# Reading an interface one replacement at a time: a binder for a GNAT-family acetyltransferase

The target is a GNAT-family acetyltransferase protein from *Propionispira arboris*, possibly one domain of it.

Target sequence: MDCDYPKVDKMMNDLHLLHVKGCPEFHKDTEHIYSEQAYIELLQNNQNICLIAEEKNIVVGFCFASIKQIQNACMIEQQIGYIESLYVIPECRKNGFGKELLQYVEKTLAGLDIQYLNLVVWDFNKKAIEFYENMRFVSQRHMYTKKI

Starting binder: FRIRPNNKFMKFFIITVIIRILRRRRKKGEEGEEEEEEGEKLLEEAKKVDPNDEEGLAKIAEKLLDYMKKIGDDNEDAKFYLKNFIESAKEKQQ

Predicted structure:
């Protein structure tokens, strides 16, 4: 049993509730994003970069990223990094911990000669958009939605 | 403040860095036989480390960092994160 699961589960749920509140038409309210077994399996995948941030032995955040291979006739075949989730508890925001987690992923990927790191951020989340733009991310493409 | 990666990825990182070094050295064809043999031995040693053995991963990371410095490898990002992993693993033992 991984001792971090209860704390990660709490943080994952808090992050998910932000999305339920911000975009309820696409996010259902669930009690757990990952079962404990699913979390253990996530940690066992060697293409997953699973980071826990600690301050004075207290878990204050996490970042889950993955390495994906582009295999497409129309696209340059390469590996890219993808941020699945990045979260810092509210009490510790503005201490630079989110930047540290993101830079850890960037440098890890650079060490593997991977040149790109992608993510999706929901439009309602203006603070996350500002954070990623300050970290020099640029908009790549847009996903449009229309209720019919 | 510290960041802890999952050990399964850290093992993959170490192995992948060694493989890429060995592939680049073969393409150049200019490397000494002793340094290529040293790299291949390190790769086999890294493959045998149990991912749950964090001390073993740290020891392999130290050997890889030393090997990279010896051969003049220019992957400074990899060297930096090997060093950070080694330091983090040592702090846990206290």
């Amino acid at each position: 049993m991984d001792c971090d699961y209860p704390k990660v589960d709490k943080m994952m749920n808090d992050l998910h509730l932000l999305h339920v509140k911000g975009c309820p038409e696409f996010h259902k309210d669930t009690e757990h994003i990952y079962s404990e077994q699913a979390y253990i399996e996530l940690l066992q995948n060697n293409q997953n970069i699973c980071l826990i941030a600690e301050e004075k032995n207290i878990v204050v955040g996490f970042c889950f990223a993955s390495i994906k291979q582009i295999q497409n006739a129309c696209m340059i075949e390469q590996q890219i990094g993808y941020i699945e989730s990045l979260y810092v508890i509210p009490e510790c925001r503005k201490n630079g911990f989110g930047k540290e987690l993101l830079q850890y992923v960037e440098k890890t990927l650079a060490g593997l000669d991977i040149q790109y790191l992608n993510l999706v951020v929901w439009d309602f989340n203006k603070k996350a958009i500002e954070f990623y733009e300050n970290m020099r991310f640029v908009s790549q493409r847009h996903m449009y939605t229309k209720k019919i | 403040f510290r960041i802890r990666p999952n050990n399964k990825f850290m093992k993959f990182f170490i192995i992948t860095v060694i493989i890429r070094i060995l592939r680049r050295r073969r393409k150049k064809g200019e490397e000494g036989e002793e340094e290529e043999e040293e790299g291949e031995k390190l790769l086999e040693e890294a493959k045998k480390v149990d991912p749950n053995d964090e001390e073993g991963l740290a020891k392999i990371a130290e050997k890889l960092l030393d090997y990279m410095k010896k051969i003049g490898d220019d992957n400074e990002d990899a060297k930096f994160y090997l060093k950070n992993f080694i330091e983090s693993a040592k702090e846990k033992q206290q």

Every structure and every outcome below is computed, not measured, so experiments could show something different.

## The first strand and the helices beside it

The starting design is the first baseline. What happens if R4→K in strand 1, F9→Y in helix 1 and D77→Y in helix 4 are made together?

The trio ranks worse, and the baseline stays as it is. In the baseline, R4 forms salt bridges with the target's D4 and E54; K4 keeps only the one with E54. Y9 gains a hydrogen bond to the target's T108 but no longer packs on N48. D77 forms a salt bridge with the target's K107, while Y77 merely packs there. Lost charge pairing may explain the drop, but the step cannot say which replacement is responsible.

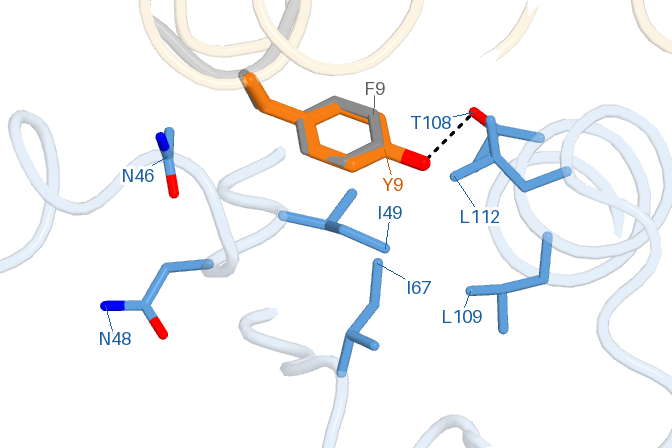
The F9→Y replacement, with the old side chain in gray, the new one in orange and target residues including I49, T108 and L112 in blue. The close-ups each come from a single predicted structure, whose polar contacts are dashed; only those that persist from model to model count as bonds in the text.

Suppose the only replacement is R4→L, in the middle of strand 1. How does the design respond?

Predicted affinity falls, so R4 stays. The strand's backbone hydrogen bonds to the target's I52 survive, and L4 still packs on E54. What disappears is the pair of salt bridges to D4 and E54. Leucine carries no charge to offer these acidic residues, which is a likely reason for the loss.

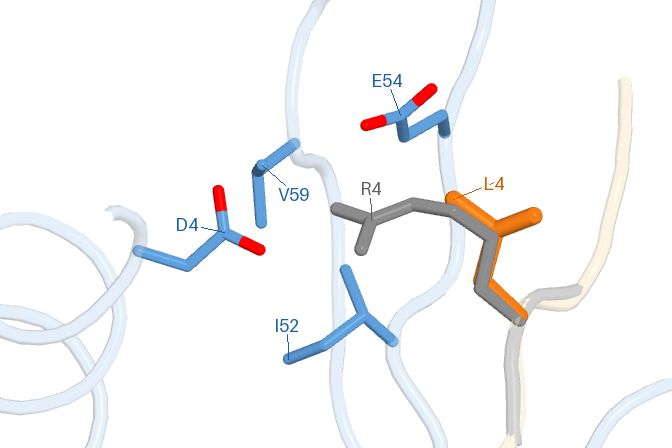
The R4→L replacement beside the target's D4, I52, E54 and V59.

## The binder's N-terminal end

Now take F1→L at the start of the chain, P5→V at the end of strand 1 and G39→A in helix 2. Is the combination an improvement?

Yes: it ranks better, and all three replacements enter the baseline. L1 does what F1 did, packing on the target's A53, F97 and E100 while its backbone hydrogen-bonds to E55. V5 packs on L51, where P5 made little contact. Residue 39 does not touch the target before or after. The added nonpolar contact at V5 may contribute, but the three replacements arrive together and none can be singled out.

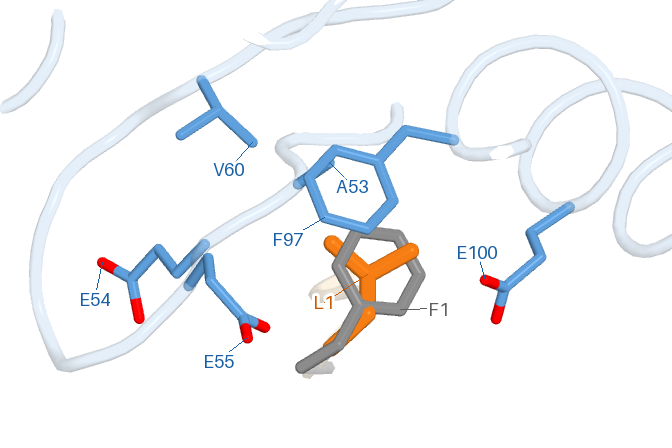
The F1→L replacement near the target's A53, E55, F97 and E100.

## Helix 1 and the loop before it

Helix 1 lies along the target with F9 near its beginning and R20 farther down. What do F9→L and R20→Q do as a pair?

Very little: the design ranks about level with the baseline, which is kept. F9 packs on the target's N48, I49, T108 and L112, whereas L9 holds on to I49 alone. R20 forms a salt bridge with D113; Q20 instead uses its side chain to hydrogen-bond to the backbone of L112. That new polar contact may offset some of what is lost, though the pair cannot be separated.

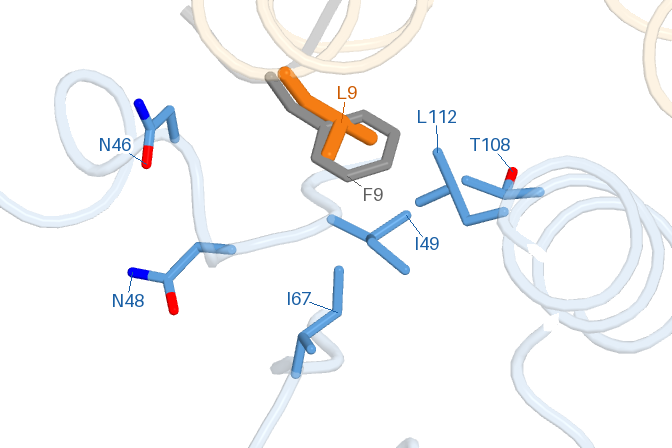
The F9→L replacement near the target's N48, I49, T108 and L112.

N6 sits in the loop between strand 1 and helix 1, and K8 opens the helix. What follows from N6→F together with K8→R?

A large predicted loss, so neither is adopted. The side chain of N6 hydrogen-bonds to the backbone of the target's L43, N48 and C50. F6 packs widely instead, on Y39, L43, C50, L51, I52 and F64, and its own backbone keeps its hydrogen bond with C50. The neighboring N7 picks up side-chain hydrogen bonds to the backbone of N48 and C50, yet the design still suffers. R8 packs on Q44 but no longer on N46. A plausible reading is that nonpolar packing does not make up for the amide of N6, although K8→R is also present.

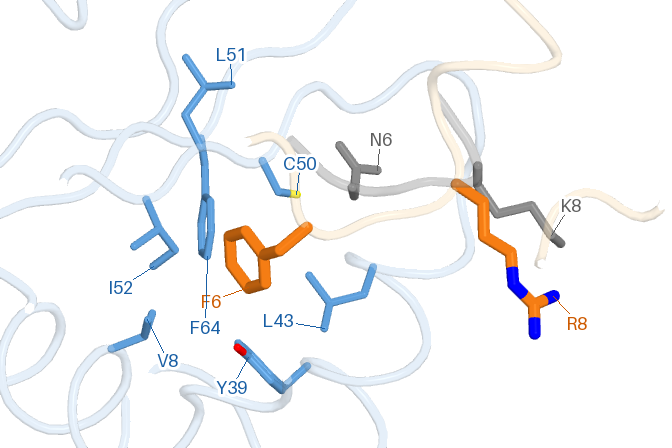
The N6→F and K8→R replacements, with target residues including Y39, L43, C50 and F64.

## Helix 4 against the target's Y104 and T108

Y81 lies in helix 4, facing a helix of the target. What does removing its hydroxyl, through Y81→F alone, do?

The design ranks better, and F81 joins the baseline. Tyrosine and phenylalanine pack on the same target residues, Y104 and T108. Elsewhere, D77 now also packs on K107, while I3 loses its packing on E100. Since Y81 shows no hydrogen bond to the target, the gain probably reflects a polar group that was finding no partner there.

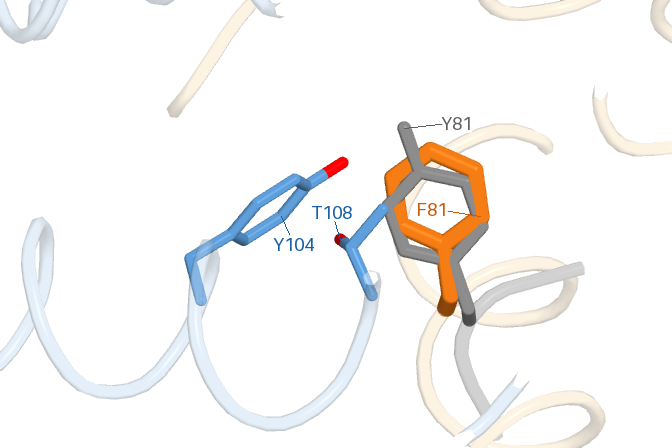
The Y81→F replacement beside the target's Y104 and T108.

Could residues that do not face the target matter as well? Try I21→V in helix 1 with K79→F in helix 4.

The pair is predicted to be harmless but no help, and the baseline stands. Neither position has a steady contact with the target, before or after. The nearby F80 starts to pack on Y104, but this brings no visible benefit. A flat result fits positions that point away from the interface.

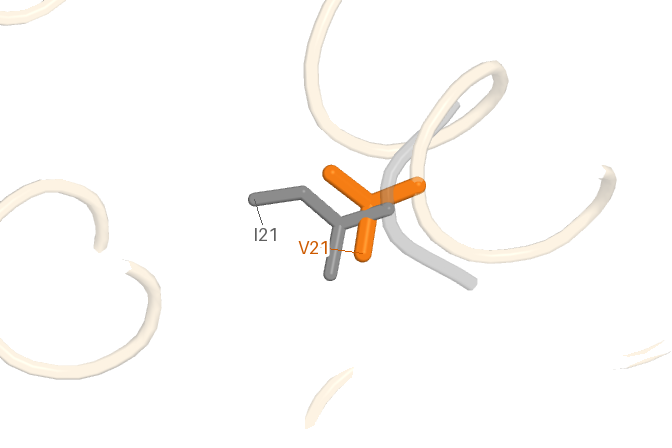
The I21→V replacement, with no target residue close enough to be drawn.

What if three contacting positions change at once: I3→V in strand 1, F12→R in helix 1 and D77→M in helix 4?

This trio ranks worse and is set aside. V3 packs on the same target residues as I3, namely L51, L101 and Y104, and R12 still packs on N46 as F12 did. M77 also keeps its packing on K107 and A110, but the salt bridge between D77 and K107 is gone. That missing charge pair is the clearest change in the contacts and may be part of the cause, though the other two replacements could weigh in too.

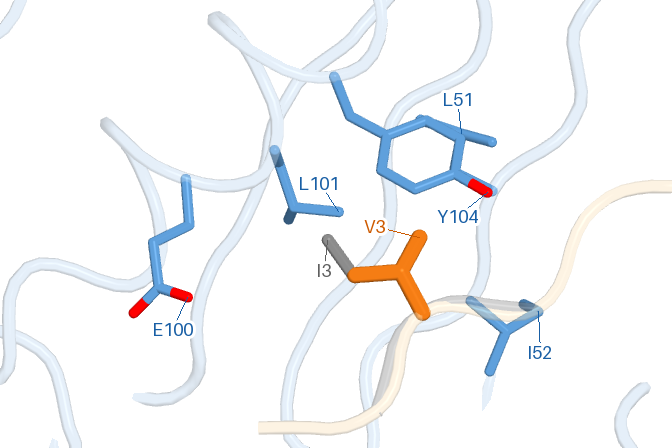
The I3→V replacement near the target's L51, E100, L101 and Y104.

Next, T16→L and V17→K in helix 1 are combined with F81→R in helix 4. Does the interface tolerate them?

It does not: the predicted loss is large, and the baseline is unchanged. R81 hydrogen-bonds to the target's Y104 and T108 but packs only on Y104. L16 loses the contact T16 had with L112, which K17 now touches instead. The whole binder also shifts, and N6 trades its hydrogen bonds to the backbone of L43, N48 and C50 for one to Y39. Putting a charge where a nonpolar ring sat may well be costly, but the step does not isolate it.

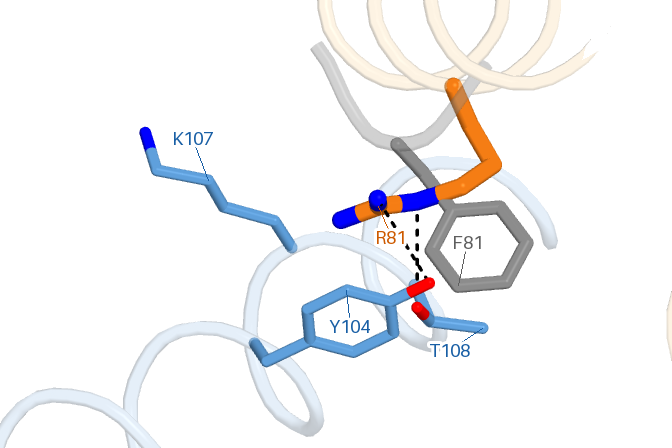
The F81→R replacement near the target's Y104, K107 and T108.

## The start of helix 1 and the binder's own core

K8 returns, this time alone, as K8→A. Is its long, charged side chain needed?

Apparently not, since the design ranks about the same; the baseline keeps K8. The lysine hydrogen-bonds to the target's Q44 and packs on Q44 and N46. Alanine gives up the hydrogen bond but retains the packing. That bond therefore seems to contribute little.

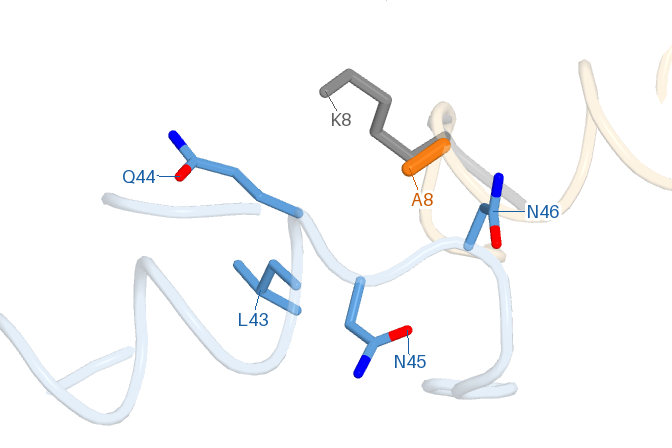
The K8→A replacement near the target's L43, Q44, N45 and N46.

M10→A in helix 1 and Y67→W in helix 3 both fall where the binder does not touch the target. Do they change anything?

They do: predicted affinity rises, and both replacements are carried forward. Neither residue gains a contact of its own. Elsewhere, I3 packs on the target's E100 and F80 packs on Y104, but F80 made that same contact in an earlier step without any benefit. The contacts do not really explain this gain, nor do they show which replacement matters more.

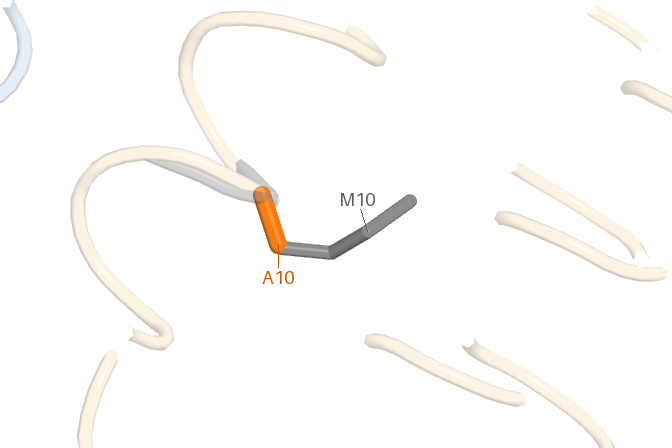
The M10→A replacement, with no target residue close enough to be drawn.

## From the first residue to the last helix

R4→L is tried again on the newer baseline, now accompanied by L1→M. Does it fare as it did before?

Not quite: this time the result is about even, and the baseline is kept. L4 again loses the salt bridges to the target's D4 and E54 while the backbone hydrogen bonds to I52 remain. M1 adds packing on A53 to the contacts L1 already makes, R2 now packs on E54, and I3 loses E100. M1 may compensate, or the changed baseline may be more forgiving; the contacts cannot settle it.

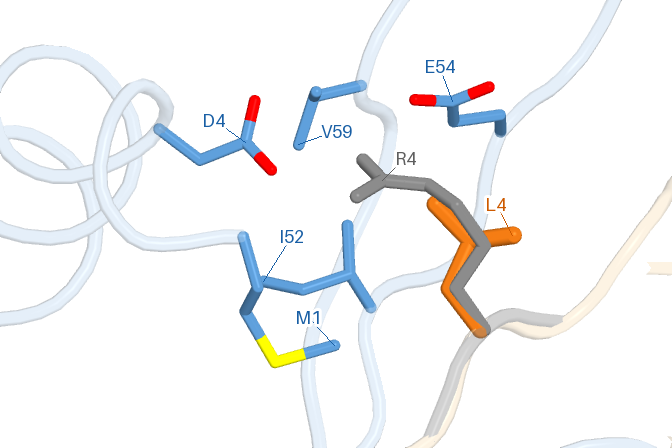
The R4→L replacement near the target's M1, D4, I52 and E54.

Q93 is almost at the end of helix 4. What does Q93→H do there?

Nothing noticeable, and Q93 remains. The residue has no steady contact with the target in either form, which is probably why the prediction hardly moves.

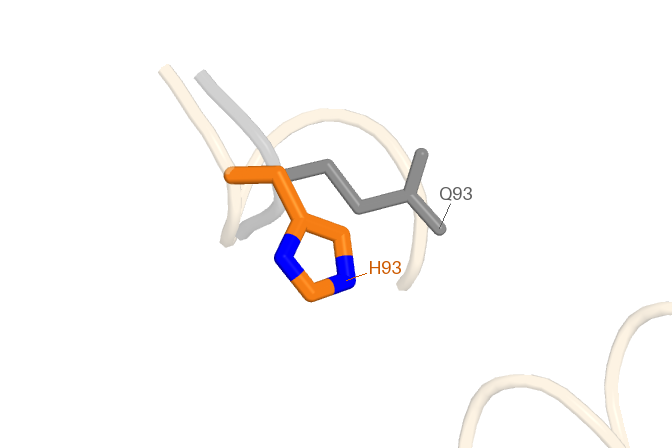
The Q93→H replacement, with no target residue close enough to be drawn.

L1→M also appears alongside F81→Y, which restores the hydroxyl at position 81. How does this pair rank?

It ranks worse, so L1 and F81 stay. Y81 packs on the target's Y104 and T108 just as F81 does, again with no hydrogen bond. I3 loses its packing on E100, and F80 its packing on Y104. An unpartnered hydroxyl is again a reasonable suspect, in keeping with the earlier gain from Y81→F, but L1→M shares the blame here.

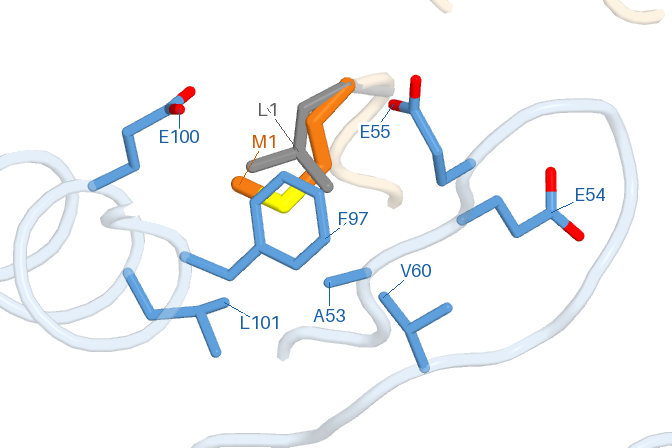
The L1→M replacement near the target's A53, E55, F97 and E100.

Finally, R2→K in strand 1 is joined by K8→A and F12→S in helix 1. Can all three be absorbed together?

They can, with no clear gain or loss, and the baseline is retained. K2 keeps the backbone hydrogen bonds with the target's E54 but loses the salt bridge. A8 packs on Q44 and N46 as K8 does. S12 stays on N46 but leaves Q47, and F13 loses G111. R4 still pairs with E54, which may soften the loss at position 2.

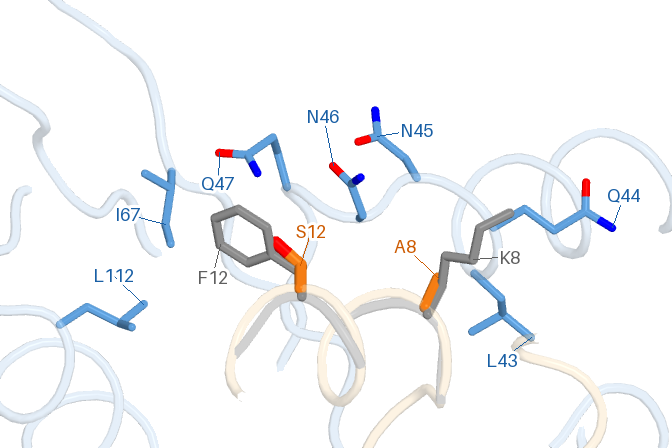
The K8→A and F12→S replacements near the target's Q44, N46, Q47 and L112.

## The best design and what this target wants

The best design is the last baseline: the starting binder with F1→L, P5→V, M10→A, G39→A, Y67→W and F81 in place of Y81. It is predicted to be far better than the start.

Final binder: LRIRVNNKFAKFFIITVIIRILRRRRKKGEEGEEEEEEAEKLLEEAKKVDPNDEEGLAKIAEKLLDWMKKIGDDNEDAKFFLKNFIESAKEKQQ

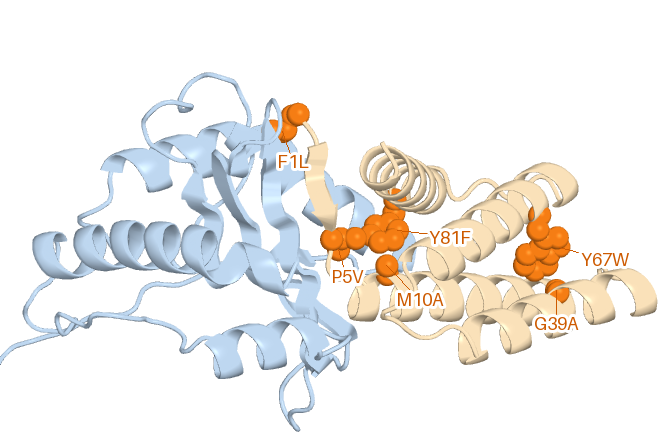
The whole final complex, with the target in pale blue, the binder in pale orange and the side chains that differ from the start as orange spheres.

The predictions favor a nonpolar aromatic ring at position 81, against the target's Y104 and T108. Phenylalanine beats tyrosine there when tested alone, and arginine appears only in a combination that fares much worse.

At position 6, they favor a side chain that can hydrogen-bond to the exposed backbone of L43, N48 and C50. Asparagine does this; phenylalanine packs more but comes with a large loss, in company with K8→R.

Strand 1 pairs its backbone with the target's E54 and I52, and positively charged side chains suit the acidic D4 and E54. R4 is worth keeping, with some doubt: leucine hurts alone but not beside L1→M. Around the strand, nonpolar residues at positions 1, 3 and 5 suit the surface formed by L51, F97 and L101.

An acid at position 77 sits sensibly beside K107. Both uncharged substitutes belong to losing combinations, so the case is suggestive, not proven. Positions 8 and 9 look more flexible: alanine is tolerated at 8, and leucine at 9 when paired with R20→Q.

What to avoid, then, is a charge or an idle hydroxyl at position 81, and giving up the hydrogen bonds of N6 for extra packing. Residues away from the interface deserve attention too: M10→A and Y67→W help as a pair, for reasons the contacts do not reveal.